# Substitutions at the interface between an antibody Fv and a Streptomyces acyl carrier protein

The target was an acyl carrier protein from Streptomyces, or possibly one domain of it: MKAEYGNEADRTAALIEIWREVLGPQHLDEDSDLFEAGGASMHVLEIVGRVSEVMDVNVRLRQIFEYSTPKSLSVFLGASQLQSER

The starting binder was an antibody Fv: VH: DVQLQESGPGLVKPSQSLSLTCTVTGYSDLDFAIWNWIRQFPGNKLEWMGYIDFFGLTVYNPSLKSRISITRDTSKNQFFLQLNSVTTEDTATYYCAINPRLNQYWGQGTLVTVSA VL: DIVLTQSPTIMSVSPGEKVTLTCSASSSSPGSRLYWYQQKPGSSPKVWIYSTSRLASGVPARFSGSGSGTSYSLTISSMEAEDAASYFCLQIYGDILTFGGGTKLELK

Backbone model:
């Protein structure tokens, strides 16, 4: 994961922007559930691609489903980074 | 060892329906799958036909929308293609494909010939 | 009405030459991503590049992808015999998937 996303707040802010870019104009925050905000299967694939590219991480489709808010995904990515830094 | 296998008749008469089954083995996350049908014409052009997603929602290529149906049976790890009112222009090799990357796993393909 | 145009339709290159395959979309959306598939005769297509620039597992490092908007490319830094294949781009635009017409890459 790129160093600029090591901080949870910065990571969460970037994920909110990714949600907004993919889902279009609407009010979105760290607690905005992707599917409640109107996300469908192609939106999930777009988010996987953008998160993986922007943050240089491997994200699976299952993980977007399981961590479907910017905050929950941010927390998950932070935990996964600590496991991989050995 | 994810494997997808297309099955169904290889010869269909004009005006009838083409029906295919895709069976998936070795994939543990099928509840999070996006299931695609794609065909390849003589001359190698590819056409995406449609998908059914993990919510059971379908999206079809607009060029086929009046003729196509995609369904699934998650209890058997199968999903199905029906294409109605076929013509000789529907002669193609038909593939099924699934995630985790868009269309990462493909079947071997099955040739369907539409001929009188 | 999205059309992906791949040029050239057929390309012959010698071993060691740099290869650039292009994919031009008639329209773009800000969130669109481009995929590349490799297909050898007798086999189904394989995902080769996803999210414009990321190599699929097992793809040699000599491959790269780039682009944005309506213009995308796949590059091979040095042609190898095993790279001879057909290459197809795929765009997601809204909920619709569209394949390009393909480029057949041949070893000269």
């Amino acid at each position: 994961m790129k160093a600029e996303y090591g901080n949870e707040a910065d990571r969460t802010a970037a994920l909110i922007e990714i949600w907004r870019e993919v889902l279009g104009p609407q009010h979105l925050d760290e607690d905005s559930d992707l599917f409640e905000a109107g996300g469908a299967s192609m939106h999930v694939l777009e988010i996987v691609g953008r998160v993986s590219e922007v943050m240089d991480v491997n994200v699976r489709l299952r993980q977007i489903f399981e961590y479907s808010t910017p905050k929950s995904l941010s927390v998950f990515l932070g935990a996964s980074q600590l496991q991989s830094e050995r | 060892d994810v494997q997808l296998q297309e099955s169904g008749p290889g010869l269909v008469k004009p005006s009838q329906s083409l029906s295919l089954t895709c069976t998936v083995t070795g994939y543990s996350d099928l509840d999070f799958a996006i299931w695609n049908w794609i065909r390849q014409f003589p001359g190698n052009k590819l056409e995406w036909m449609g998908y059914i997603d993990f919510f059971g929602l379908t999206v079809y290529n607009p060029s086929l929308k009046s003729r196509i149906s995609i369904t699934r049976d998650t209890s058997k790890n199968q999903f199905f293609l029906q294409l109605n009112s076929v013509t000789t222009e529907d002669t193609a090799t038909y593939y099924c494909a699934i995630n985790p990357r868009l269309n990462q796993y493909w079947g071997q393909g099955t040739l369907v010939t539409v001929s009188a | 009405d999205i059309v992906l145009t791949q040029s050239p339709t057929i390309m012959s290159v010698s071993p060691g030459e740099k290869v650039t395959l292009t994919c031009s979309a008639s329209s773009s959306s800000p969130g669109s991503r481009l995929y590349w598939y490799q297909q050898k005769p007798g086999s189904s297509p394989k995902v080769w590049i996803y999210s414009t620039s990321r190599l699929a597992s097992g793809v040699p490092a000599r491959f790269s992808g780039s682009g944005s908007g309506t213009s995308y490319s796949l590059t091979i830094s040095s042609m190898e015999a095993e790279d001879a294949a057909s290459y197809f781009c795929l765009q997601i635009y809204g909920d619709i998937l569209t394949f390009g017409g393909g480029t057949k890459l041949e070893l000269k």

Residues are numbered sequentially along each chain rather than by an antibody scheme. All structures and binding effects were computed, not measured, and may be mistaken.

In the starting model, the Fv covered two mainly helical stretches of the target, one bearing Ser41, Met42, Val44 and Leu45, the other Arg62 and Phe65. Target Met42 lay among heavy-chain Ile34 and Tyr51 and light-chain Ile92 and Leu97. Heavy-chain Phe32, Phe54 and Phe55 gathered around target Phe65, while heavy-chain Asp53 hydrogen-bonded to target Ser41 and heavy-chain Asp29 formed a salt bridge with target Arg62.

## The heavy-chain face

In the first trial, predicted binding affinity following heavy-chain F55I/L102P and light-chain Y50P turned out lower. Heavy-chain Phe55 had rested against target Phe65 and heavy-chain Leu102 had grazed target Leu45, whereas light-chain Tyr50, in the framework, had no stable contact. The variant could not be placed reliably. The prolines may have distorted the backbone, but no single substitution could be blamed.

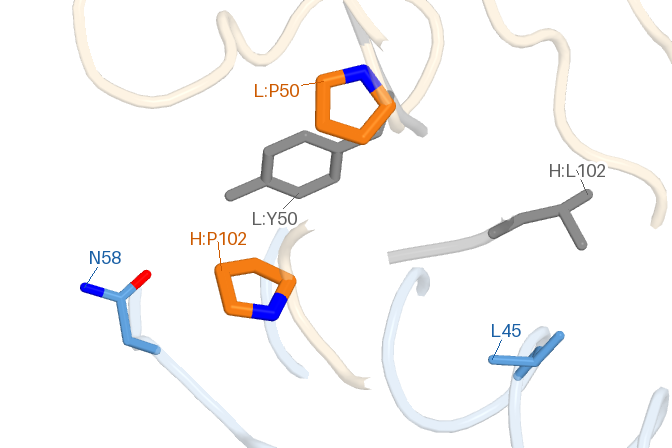
Heavy-chain L102P and light-chain Y50P laid onto the earlier pose near target Leu45 and Asn58, with old side chains gray, new ones orange and target residues blue. These views use one predicted model apiece and draw its polar contacts as dashes; a bond that most other predictions lack is treated as absent in the text.

With heavy-chain Y51W, modelled binding weakened. The CDR-H2 tyrosine had lain against target Met42, and its replacement left no dependable pose. The larger indole probably did not fit the available space.

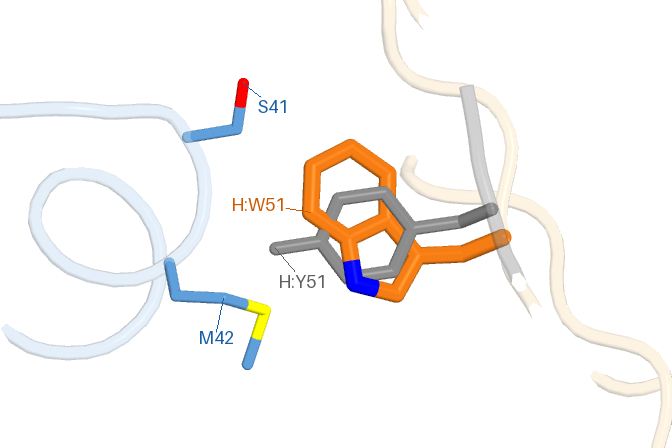
Heavy-chain Y51W beside target Ser41 and Met42.

In our computational screen, heavy-chain F32E/F54L with light-chain R33H was predicted to strengthen binding. In CDR-H1, Glu32 exchanged packing against target Arg62 and Phe65 for salt bridges to target Arg60 and Arg62. In CDR-H2, Phe54 had touched target Ser41, Val44 and Phe65, whereas Leu54 met target Leu61, Arg62 and Phe65. Light-chain residue 33 remained marginal.

The pose shifted, and heavy-chain Asp31 replaced Asp29 as a salt-bridge partner of target Arg62, adding a backbone hydrogen bond. Charge complementarity plausibly contributed, although the three substitutions were not separated. This variant became the current lead.

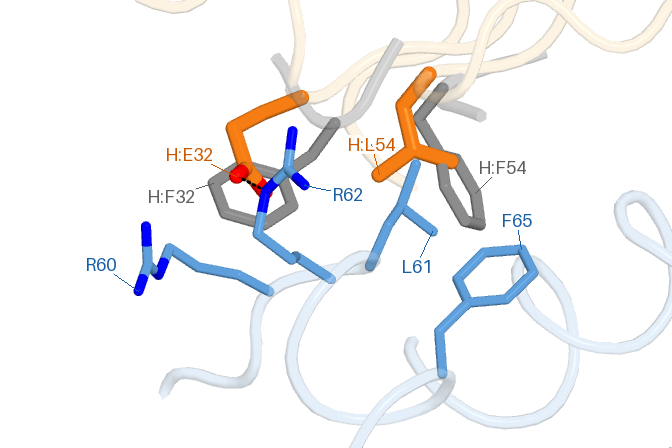
Heavy-chain F32E/F54L with target Arg60, Leu61, Arg62 and Phe65, the old binder laid onto the new pose.

## CDR-H3 and the neighbouring loops

Computed affinity following heavy-chain P100F was essentially unchanged. The CDR-H3 proline had only brushed target Leu61, and phenylalanine found no lasting partner. Heavy-chain Asp31 lost its bonds to target Arg62 without evident cost. The current lead was kept, as after every neutral trial.

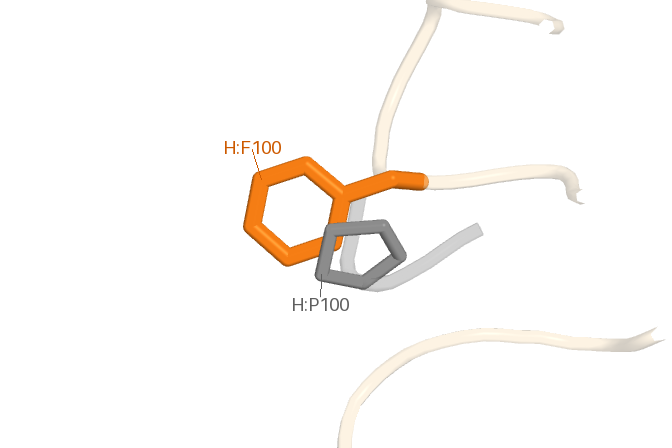
Heavy-chain P100F, with no target residue near enough to draw.

With heavy-chain Y51M and light-chain S32L/G94L, predicted binding weakened. Heavy-chain Tyr51 had contacted target Ser41 and Met42, but methionine reached only the serine, whose hydrogen bond to heavy-chain Asp53 also disappeared. Neither light-chain leucine made a firm contact. Losses around the tyrosine may have outweighed gains elsewhere, which included a hydrogen bond from light-chain Ser51 to target Glu46.

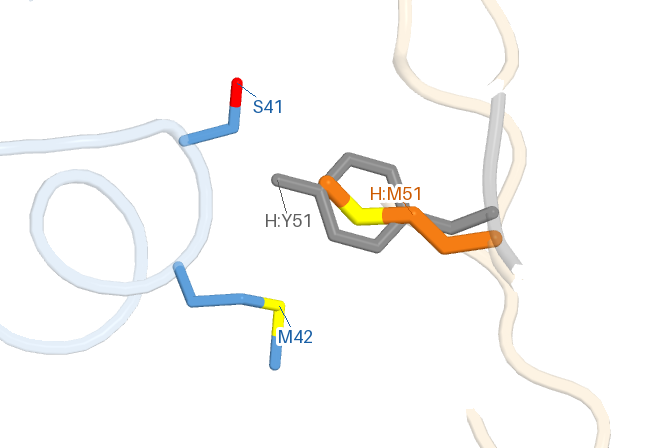
Heavy-chain Y51M beside target Ser41 and Met42.

Heavy-chain L102A was predicted to leave binding about the same. Leucine had packed against target Gly49, while alanine only skimmed target Val48 and Gly49, suggesting that this CDR-H3 side chain contributed little.

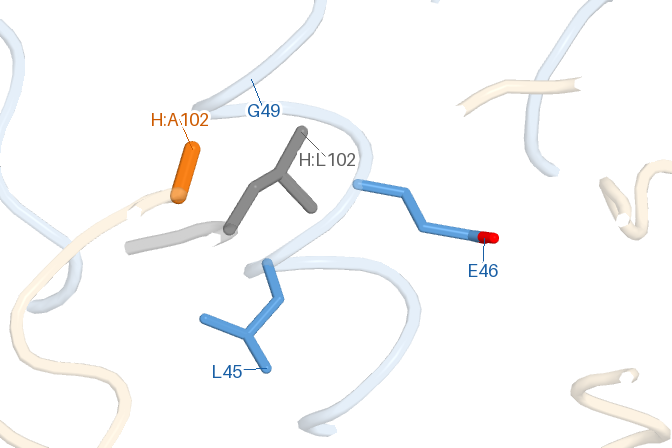
Heavy-chain L102A near target Leu45, Glu46 and Gly49.

## Around target Arg62 and Phe65

Predicted affinity following heavy-chain L54F/F55Y turned out lower. The restored Phe54 retained contact with target Leu61 and Phe65 but lost target Arg62, while Tyr55 met target Phe65 as its predecessor had. The contacts therefore pointed to a better fit for branched leucine at heavy-chain position 54, without isolating it as the cause.

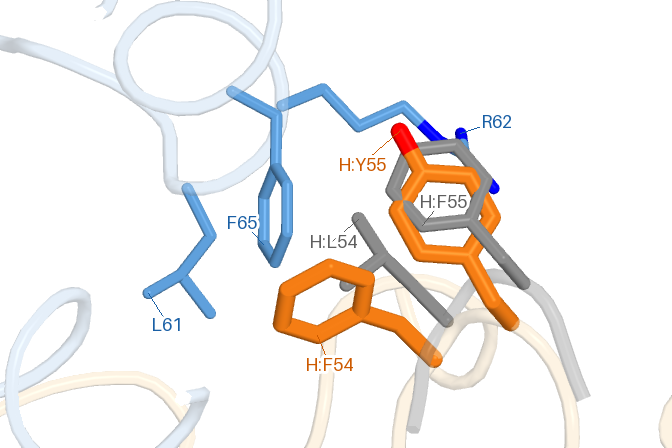
Heavy-chain L54F/F55Y with target Leu61, Arg62 and Phe65.

With heavy-chain F55L and light-chain S32K/Y50F, modelled binding held steady. Heavy-chain Leu55 preserved the packing against target Phe65, so a ring appeared unnecessary there. Light-chain Lys32 came just within reach of target Glu21 and Glu46, and light-chain Phe50 gave up only a faint contact with target Glu53.

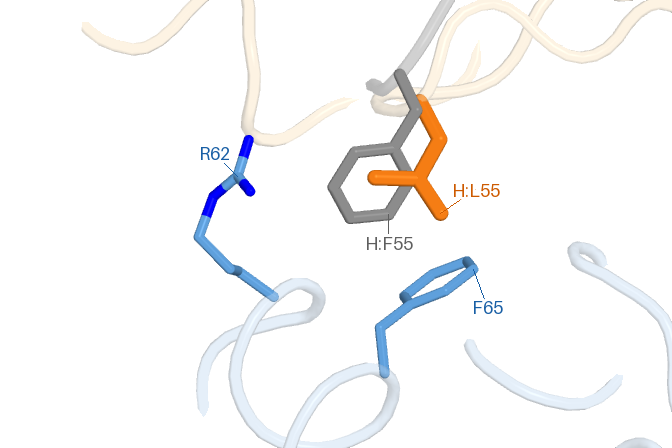
Heavy-chain F55L beside target Arg62 and Phe65.

In the screen, heavy-chain D31E/P100A was predicted to leave binding unchanged. The longer Glu31 lost both bonds to target Arg62, and Ala100 grazed target Leu45 instead of Leu61. Either those bonds were dispensable or new contacts compensated, among them a hydrogen bond from heavy-chain Arg101 to target Ser52.

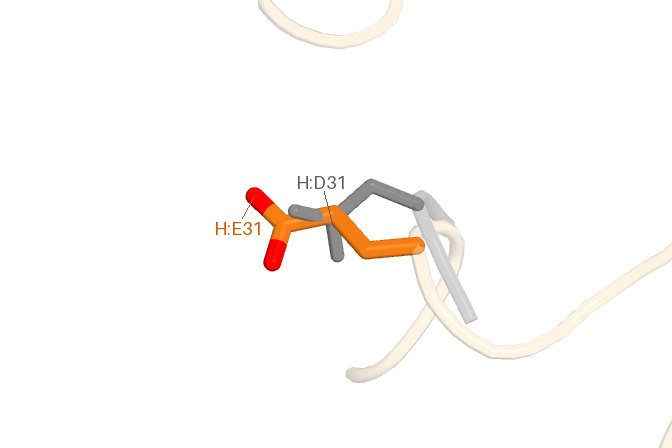
Heavy-chain D31E, the old binder laid onto the new pose, with no target residue near enough to draw.

## Around target Ser41 and Met42

Computed affinity following heavy-chain I34E and light-chain P30I turned out far lower. Heavy-chain Ile34 had packed against target Ser41 and Leu45, whereas light-chain Pro30 had lightly touched target Leu23 and Gly24. No credible pose emerged. Burying a carboxylate against a largely nonpolar surface was the likelier cause, though the loss of proline may also have mattered.

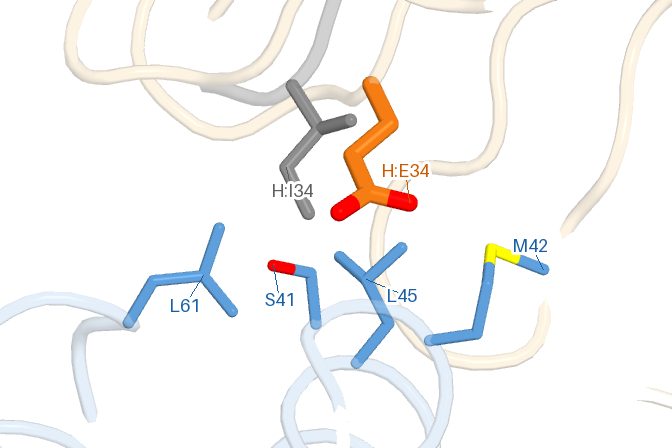
Heavy-chain I34E among target Ser41, Met42, Leu45 and Leu61.

With heavy-chain L54Q and light-chain I92W, predicted binding weakened. The polar glutamine kept target Phe65 but lost Leu61 and Arg62. The tryptophan, in CDR-L3, extended its position's contacts from target Met42 to His43 and Glu46. Its broader reach apparently failed to offset the lost leucine packing, or its bulk carried a cost of its own.

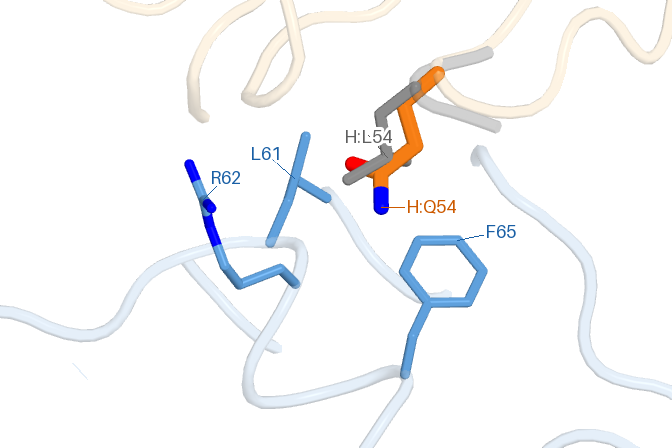
Heavy-chain L54Q with target Leu61, Arg62 and Phe65.

Light-chain I92L alone was predicted to strengthen binding. Leucine retained target Met42 and added His43, while light-chain Ser51 gained a hydrogen bond to target Glu46. Since the two side chains are isomers, the benefit probably came from shape, with the branch lying one carbon farther from the backbone. The substitution joined the current lead.

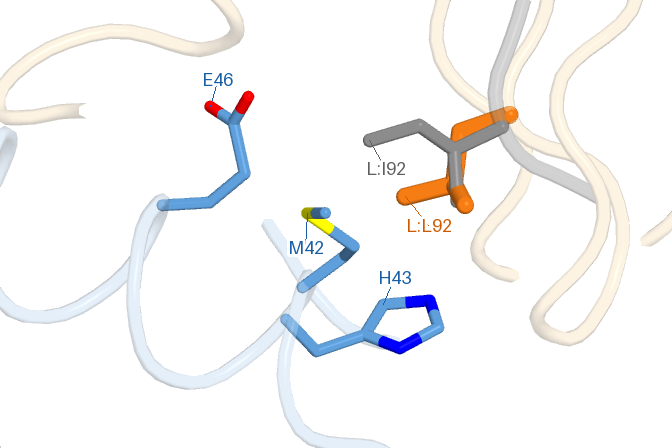
Light-chain I92L with target Met42, His43 and Glu46.

## CDR-L2 and the heavy-chain loops

Modelled affinity following light-chain R54N/L92V turned out lower. Light-chain Arg54 had formed a salt bridge with target Glu21 and lain against target Arg50 despite their like charges, whereas asparagine merely brushed target Arg50 and Glu53. The shorter Val92 lost target His43, and light-chain Gly31 lost its backbone hydrogen bonds to target Leu23 and His43. Either substitution could have been responsible.

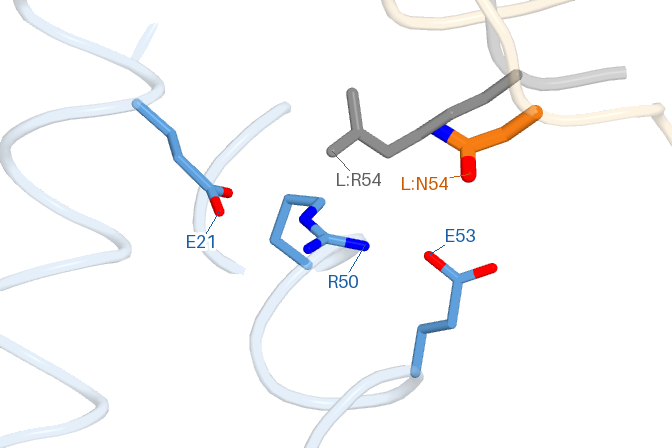
Light-chain R54N near target Glu21, Arg50 and Glu53.

With heavy-chain F55Y and light-chain S51I, predicted binding improved, and both entered the current lead. Heavy-chain Tyr55 kept the contacts that phenylalanine by then made with target Arg62 and Phe65. Light-chain Ile51 replaced a hydrogen bond to target Glu46 with packing, while light-chain His33 gained a hydrogen bond to that glutamate. This rearrangement seemed the likelier source of the gain, since F55Y had also appeared in a variant predicted to be weaker, but neither substitution was tested alone.

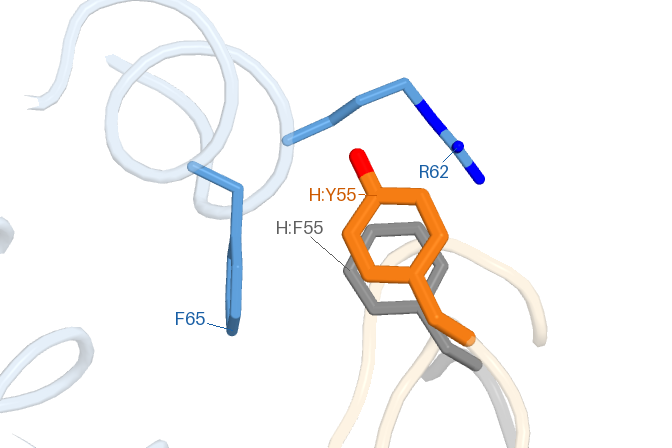
Heavy-chain F55Y beside target Arg62 and Phe65.

In our screen, heavy-chain W35L was predicted to leave binding much as it was. Neither side chain made a persistent contact with the target from this CDR-H1 position, and tryptophan was retained.

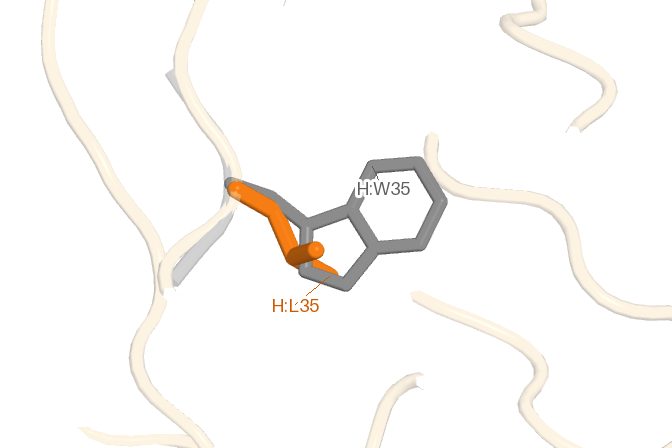
Heavy-chain W35L, with no target residue near enough to draw.

## The assembled interface

The best design carried heavy-chain F32E/F54L/F55Y and light-chain R33H/S51I/I92L, and was predicted to bind far better than the starting Fv: VH: DVQLQESGPGLVKPSQSLSLTCTVTGYSDLDEAIWNWIRQFPGNKLEWMGYIDLYGLTVYNPSLKSRISITRDTSKNQFFLQLNSVTTEDTATYYCAINPRLNQYWGQGTLVTVSA VL: DIVLTQSPTIMSVSPGEKVTLTCSASSSSPGSHLYWYQQKPGSSPKVWIYITSRLASGVPARFSGSGSGTSYSLTISSMEAEDAASYFCLQLYGDILTFGGGTKLELK

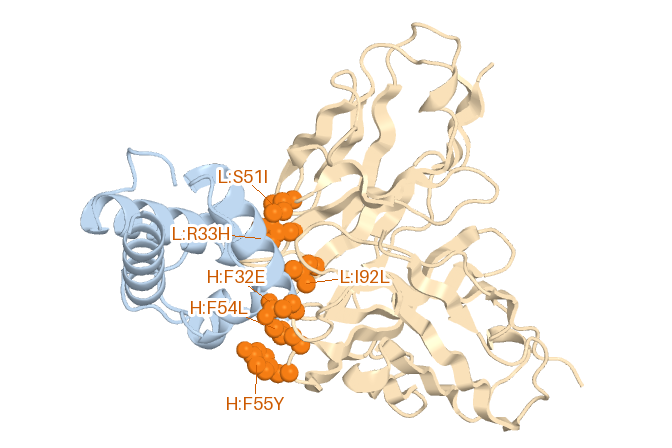
The final complex, with the target pale blue, the binder pale orange and side chains that differ from the start as orange spheres.

On the heavy chain, the predictions favored an acidic residue at position 32 facing target Arg60 and Arg62, together with leucine at 54 against target Leu61, Arg62 and Phe65. Around target Ser41, Met42, His43 and Leu45, they favored retaining heavy-chain Ile34 and Tyr51 and placing leucine at light-chain position 92, the only gain traced to a single substitution. Target Glu46 was best accommodated by packing from light-chain Ile51 and hydrogen bonds from light-chain His33 and Tyr35, while light-chain Arg54 paired with target Glu21 and Glu53.

Heavy-chain positions 31, 35, 55, 100 and 102 tolerated at least some change. The predictions argued against tryptophan at heavy-chain position 51 and, less directly because the substitutions came in groups, against methionine there, a negative charge at heavy-chain 34, phenylalanine or glutamine at heavy-chain 54, prolines at heavy-chain 102 and light-chain 50, and shorter side chains at light-chain 54 and 92. Overall, they favored closely fitted nonpolar side chains at the centre of the site, flanked by charges complementary to the target's.